The binder in this study covered a surface of the bacterial peptide chaperone PqqD made of β-strands, the loops linking them and a small patch of helix, where charged and nonpolar side chains lay close together. All structures and outcomes described here were computational predictions, untested by experiment.

Target sequence: MTPATVPHLPRGVRLHHDRVRGTMVLLAPERALMLDEVGAAILGRVDGAAEVGQIAESLAQEYDAPLAEVSADVAEFLSDLARERLVDLHG

Starting binder, a 67-residue miniprotein: RAYIIFEGDGNWDEENVLRFLSPLGEYIESEEEFLEIMRTLVGDDEFFEENKEDFLKVYRKYKKENQ

Structure prediction before any mutation:
Amino acid sequence: MTPATVPHLPRGVRLHHDRVRGTMVLLAPERALMLDEVGAAILGRVDGAAEVGQIAESLAQEYDAPLAEVSADVAEFLSDLARERLVDLHG
Amino acid sequence: RAYIIFEGDGNWDEENVLRFLSPLGEYIESEEEFLEIMRTLVGDDEFFEENKEDFLKVYRKYKKENQ
Repeated sequence: MTPATVPHLPRGVRLHHDRVRGTMVLLAPERALMLDEVGAAILGRVDGAAEVGQIAESLAQEYDAPLAEVSADVAEFLSDLARERLVDLHG
Repeated sequence: RAYIIFEGDGNWDEENVLRFLSPLGEYIESEEEFLEIMRTLVGDDEFFEENKEDFLKVYRKYKKENQ
């Protein structure tokens, strides 16, 4: 995966806002996953157009965190979801 | 991090619909929302359409018992 990779939620996978808990749930065939704050922040920026590098830069700026650490966390999280076929990686 | 709160076995009988509702049912606000979530979890639009009235019956039973 590179900074130019574009993540996308596959057909049949969607993010659901749990207004009662104030959290985000990732829904897919046969699976529902609760997202922690960091996972929700990453997936909230996954729109099929934003590149991984752009997502990492945006998060690093918002949380005043080192870009290198944020980039590694974003890449690891999205790679784990791609392995589970919960995210598609384009580019 | 993402934490699995429900994982199905591909079988959508009443018991498995109730297993899904256990962690999520109290946060569902309408029958329409329930059907949207079930459509996603089933993953097969044709099967969902063939069975959605049965899914609704289970949801209504759940709501009545959890009033």

The binder's first strand paired with the target's strand at A32 and M34, and the loop after it met target E30. Its first helix lay by target D18, V20 and R21, and its second by target R14, H16 and L27. Each variant was made from the best design so far, called the template, and compared with it.

The first replacement was E7D, in the binder's pairing strand, where the glutamate only grazed target E30 and R31. The variant was predicted to bind worse, and it could not be placed reliably on the target. Aspartate keeps the charge but tends to suit strands poorly, which may have unsettled the pairing.

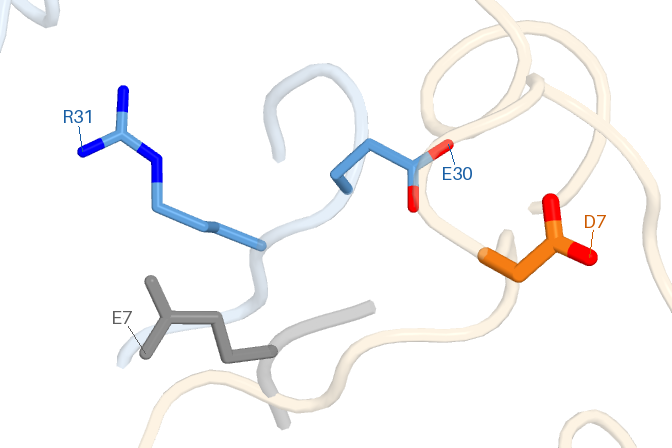
E7D laid onto the template's pose near target E30 and R31, with the old side chain gray, the new one orange and target residues blue. In every panel, a dashed line is a polar contact in that particular model; the description keeps to bonds found in a majority of the models.

G8A added a methyl group in the following loop, where the glycine hydrogen-bonded to target E30, backbone to backbone. Predicted affinity was lower, and the binding position became uncertain. Glycine allows backbone angles that other residues resist, and this turn may have needed them.

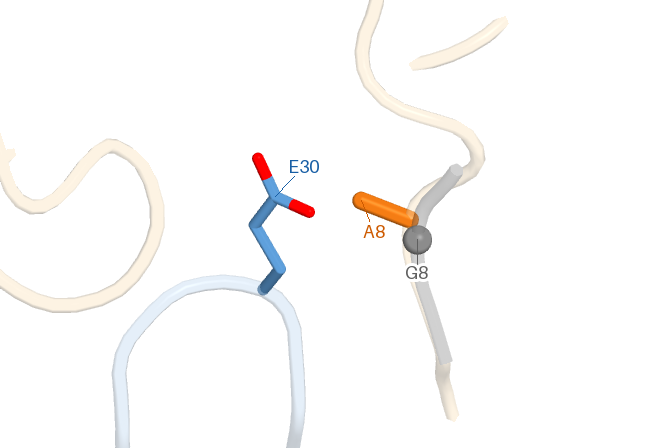
G8A beside target E30.

In the second helix, L41A shortened a leucine that rested against target R31 and shared a backbone hydrogen bond with target E30. Predicted binding was about the same. Alanine kept the bond and lost the R31 contact, suggesting that this contact contributed little.

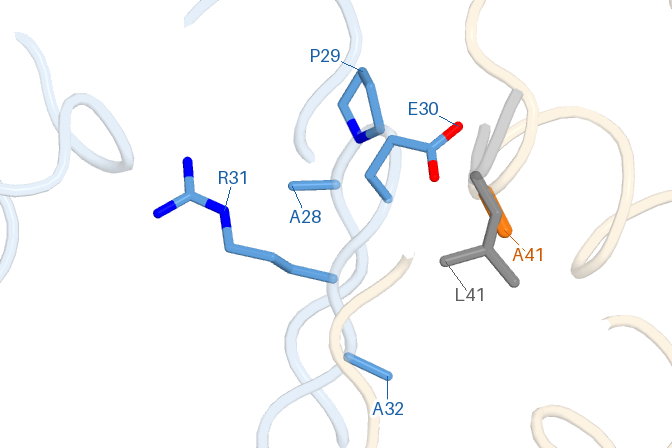
L41A with target A28 through A32.

L41F put an aromatic ring in place of that leucine, next to target E30 and R31. By the model, this variant was less likely to bind. No dependable arrangement of the complex emerged, perhaps because the rigid ring crowded the target's loop.

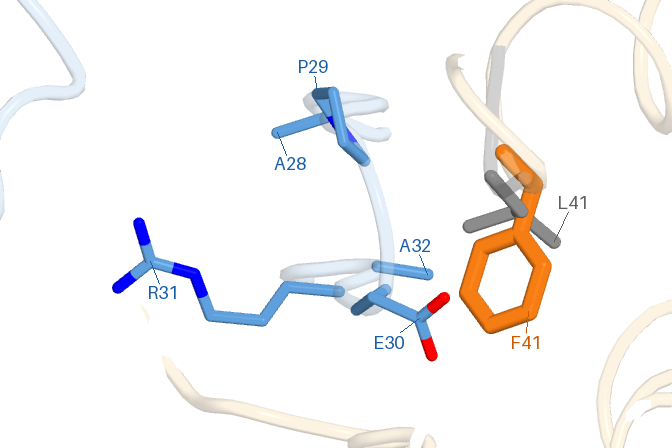
L41F with target A28 through A32.

F6D replaced a strand phenylalanine that lay against target E30 and paired through its backbone with target A32. It was predicted to bind worse, with its placement left in doubt. A carboxylate would have removed nonpolar surface and could have repelled E30.

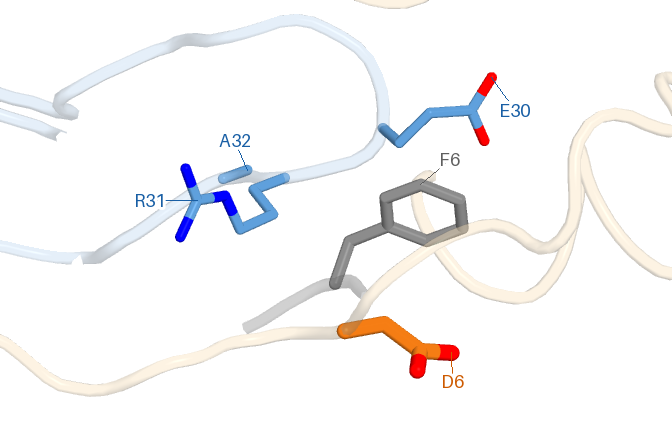
F6D with target E30, R31 and A32.

L41K introduced a positive charge where the leucine touched target R31 and bonded to the E30 backbone. Predicted affinity was far lower, and the model found no convincing fit. Repulsion from R31, or the cost of burying a charge, could explain why lysine fared so much worse than alanine.

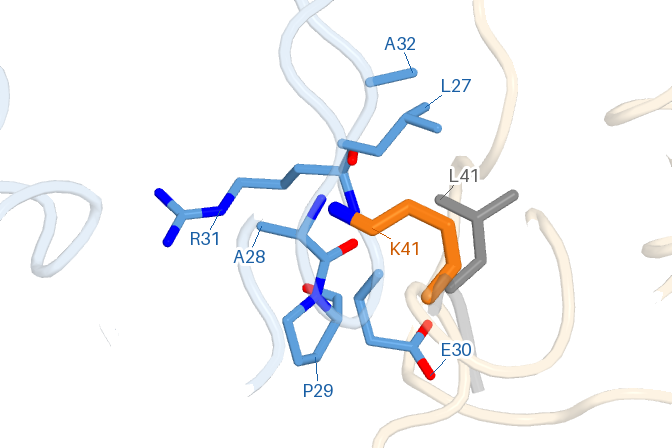
L41K laid onto the template's pose, with target L27 through A32.

E7S removed the charge from the glutamate that skimmed target E30 and R31. The prediction for binding hardly moved. Serine made the same faint contacts, so the earlier result with aspartate probably reflected a drawback of that residue more than a need for glutamate.

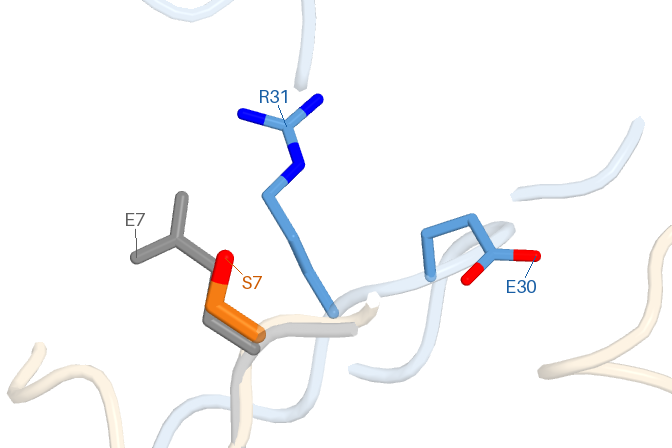
E7S near target E30 and R31.

At the end of the first helix, Y27K replaced a tyrosine that leaned on target D18, V20 and R21 and hydrogen-bonded to R21. The model rated the variant less likely to bind and gave it no trustworthy position. Although lysine might have paired with D18, it offered less nonpolar surface and could have repelled R21.

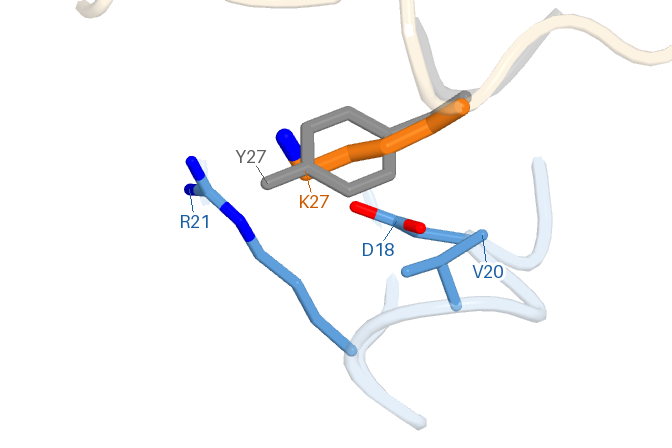
Y27K with target D18, V20 and R21.

I4P+Y27M changed both a strand isoleucine that touched target L33 and the tyrosine lying against target D18, V20 and R21. This variant was predicted to bind far better and became the template. Proline kept the L33 contact, while methionine settled against target H16 and D18, giving up V20 and R21. Proline may have stiffened the strand, and flexible, uncharged methionine may have fitted more closely, but neither was tested alone, so the credit could not be divided.

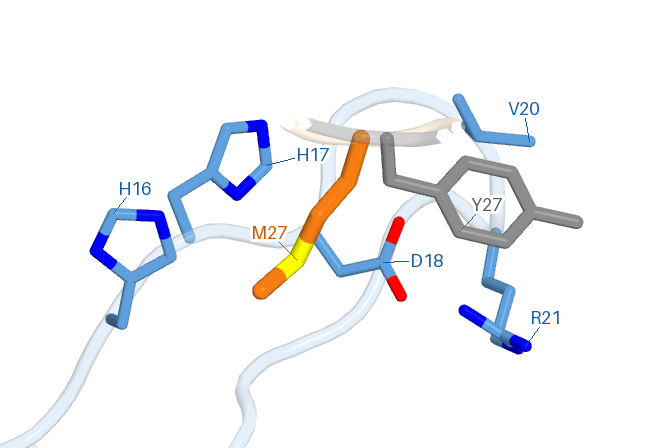
Y27M, from I4P+Y27M, with target H16, H17, D18, V20 and R21.

E36Q neutralized a second-helix glutamate whose link to target R14 was a hydrogen bond involving backbone. Predicted affinity stayed about level. Glutamine retained the bond, which suggested that the negative charge was dispensable.

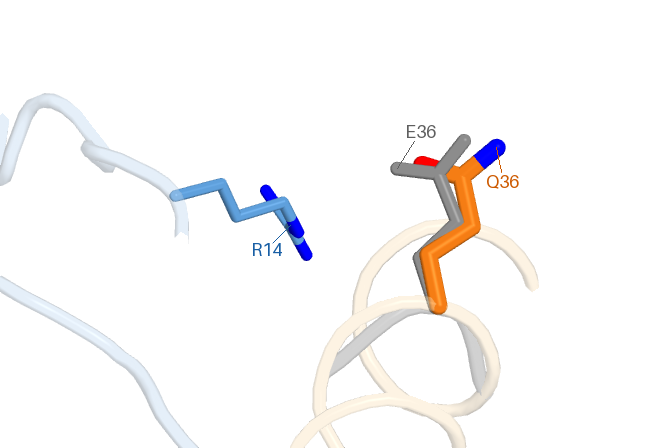
E36Q beside target R14.

Y3K replaced a strand tyrosine that paired with the backbone of target M34 and, in this template, touched target D36. The variant was more likely to bind, by the model, and was carried forward. Lysine kept only the backbone pairing. Nearby, binder R1 traded a backbone hydrogen bond to target D36 for a salt bridge with it and gained contact with target V38 and G39. Removing the ring may have let the arginine settle there, and added positive charge may have suited this acidic spot.

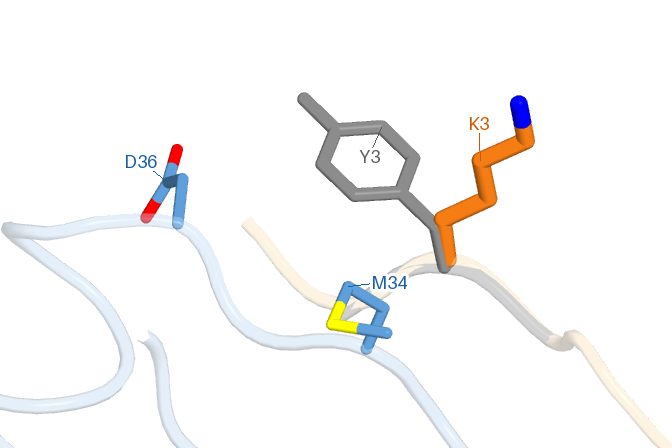
Y3K with target M34 and D36.

T40V exchanged a hydroxyl for a methyl in the second helix, where threonine hydrogen-bonded to target R14 and sat against target L27 and A28. Predicted binding was essentially unchanged. Valine touched all of these residues, although the hydrogen bonds to R14 from binder positions 40 and 36 disappeared. A similar shape apparently sufficed.

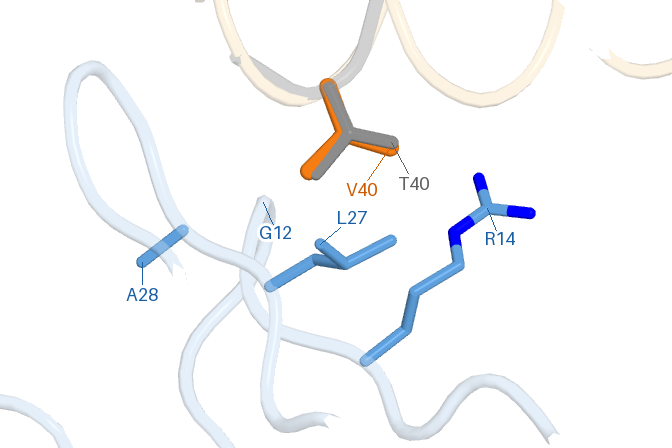
T40V with target G12, R14, L27 and A28.

T40A trimmed the same threonine, with its contacts to target R14, L27 and A28, to a methyl group. This variant was predicted to bind far worse. Alanine still reached R14 and L27 but lost A28 and the hydrogen bond. Since valine had managed without that bond, the missing bulk was the likelier cause.

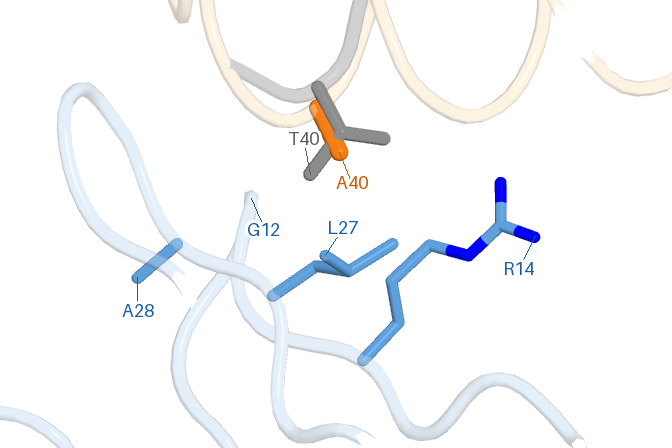
T40A with target G12, R14, L27 and A28.

R1E reversed the charge at the binder's N-terminus. The arginine formed salt bridges with target D36 and D73, bonded to the D36 backbone and lay against target V38, G39 and F77. Predicted affinity was lower. Glutamate kept backbone bonding but put like charge beside D36; the salt bridges and nonpolar contacts vanished, and binder A2 lost touch with target F77. Both the charge and the reach of arginine probably mattered.

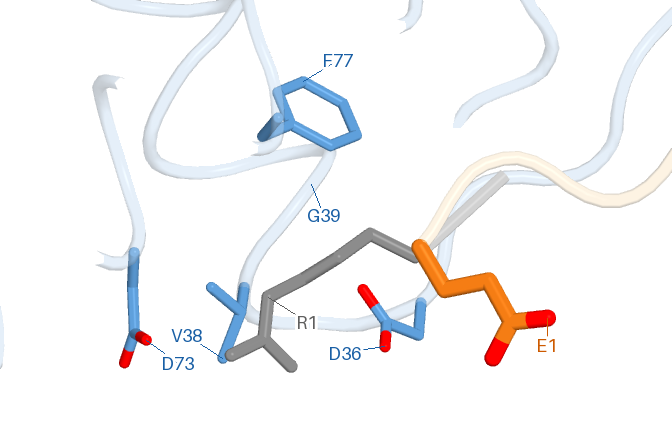
R1E with target D36, V38, G39, D73 and F77.

L24Q+E36D altered a first-helix leucine that brushed target R21, V25 and A32, along with the glutamate linked through backbone to target R14. The pair was far less likely to bind, by the model. Aspartate kept the R14 bond, while glutamine only grazed R21. Binder M27 lost target H16, and binder E29 gained contact with target V20. A polar group at 24 or aspartate's poor fit to helices might have shifted the packing, but their effects were not separated.

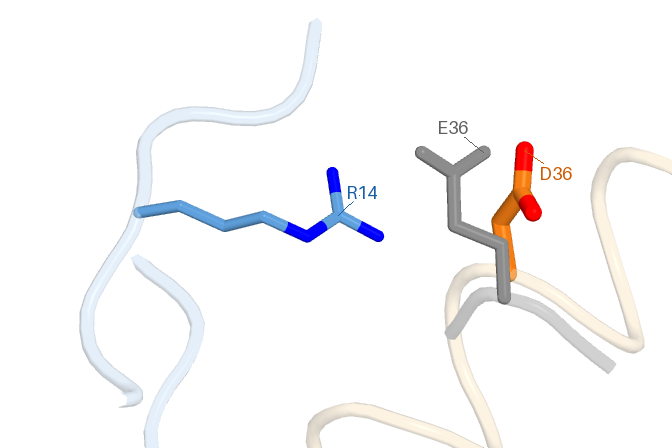
E36D, from L24Q+E36D, beside target R14.

E7L put a nonpolar side chain where glutamate lightly touched target E30 and R31. Predicted affinity was much as before. The new leucine rested on R31 while binder L41 lost its contact there, so one interaction seemed simply to substitute for another.

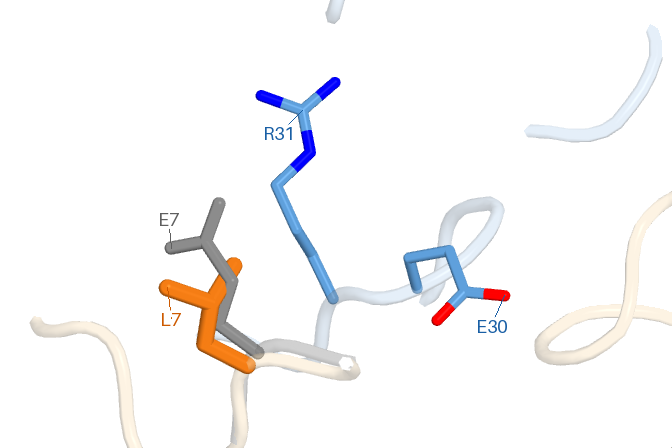
E7L near target E30 and R31.

D9N neutralized a loop aspartate joined to target E30 by a backbone hydrogen bond. The variant was predicted to bind about as well as the template. The bond persisted, and binder F6 gained contact with target R31. A bond made through backbone would be expected to survive such a modest side-chain change.

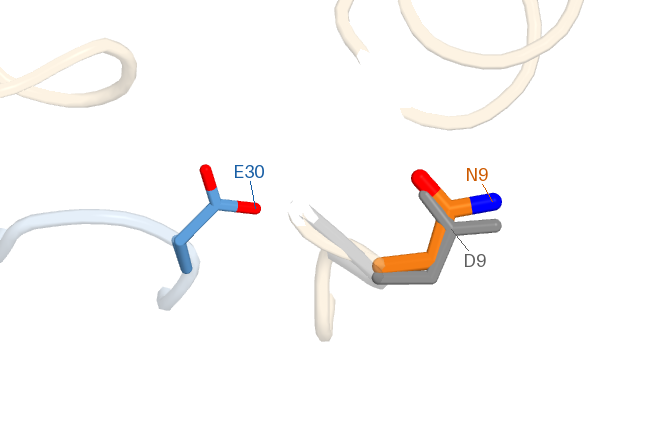
D9N beside target E30.

E26F replaced a first-helix glutamate that touched target V20. The variant was predicted to bind worse. Phenylalanine contacted both V20 and target R21, so more contact did not mean higher predicted affinity. The loss of a negative charge near R21 may have outweighed it.

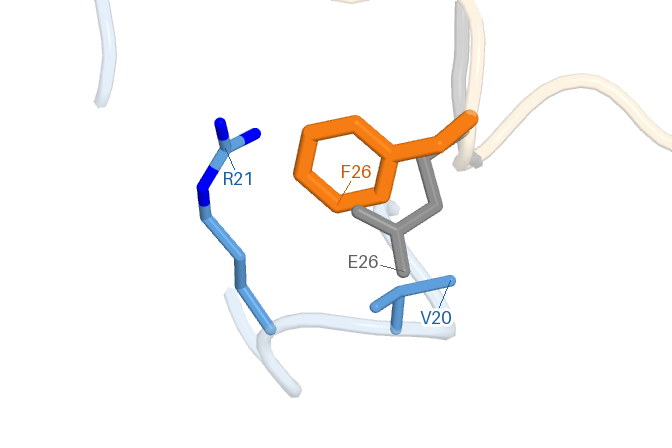
E26F with target V20 and R21.

F20M changed a first-helix phenylalanine that had no persistent contact with the target. Predicted affinity was higher, and the variant became the template. Methionine made no lasting contact either, but binder L24 now rested on target A32, binder M27 reached target V25, and binder E26 formed a salt bridge with target R21. The effect was presumably indirect, with repacking inside the binder letting the helix sit closer.

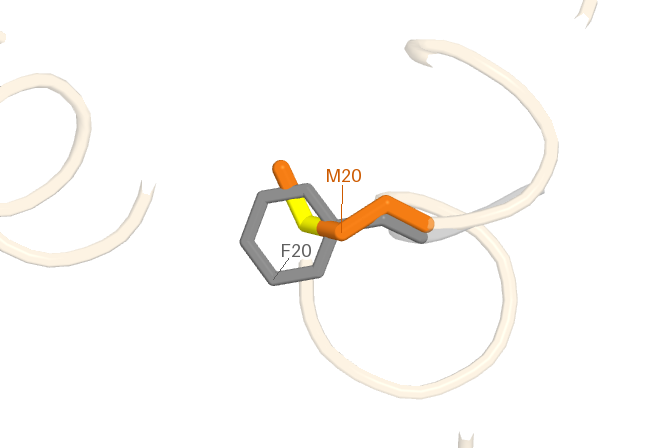
F20M, with no target residue near enough to be drawn.

The best design overall carried Y3K+I4P+F20M+Y27M. It was predicted to bind far better than the starting design, and its interface was modelled with confidence.

Final binder: RAKPIFEGDGNWDEENVLRMLSPLGEMIESEEEFLEIMRTLVGDDEFFEENKEDFLKVYRKYKKENQ

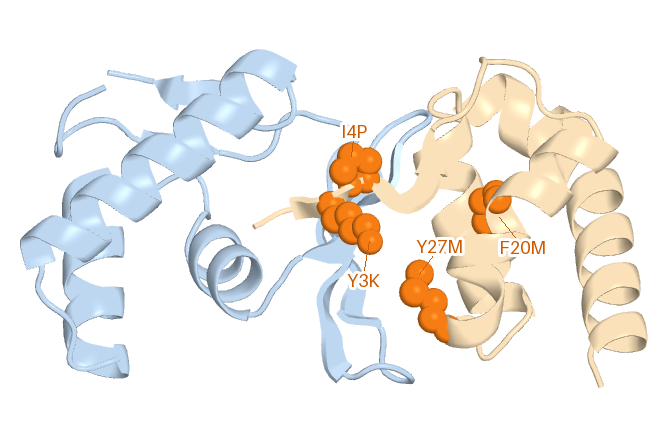
The final complex, with the target pale blue, the binder pale orange and side chains that differ from the start as orange spheres.

Taken together, the predictions favored a binder strand paired with target A32 and M34, with phenylalanine at binder position 6 and glycine at 8 beside target E30. They favored arginine at position 1, reaching target D36 and D73, and lysine over tyrosine at 3. Position 40 needed a branched side chain, threonine or valine, against target L27 and A28. Along the first helix, the preferred set was methionine at 20, leucine at 24, glutamate at 26 near target R21, and methionine at 27 against target H16, D18 and V25. The evidence for 24, for methionine at 27 and for proline at 4 came from paired replacements.

The predictions disfavored acids at binder positions 1 and 6, near target carboxylates, and lysine at 27 and 41, near target arginines. They also argued against aromatic rings at 26 and 41, alanine at 8 and 40, and aspartate at 7. Position 7 otherwise tolerated serine or leucine, 41 tolerated alanine, and 9 and 36 could each exchange their acid for the matching amide.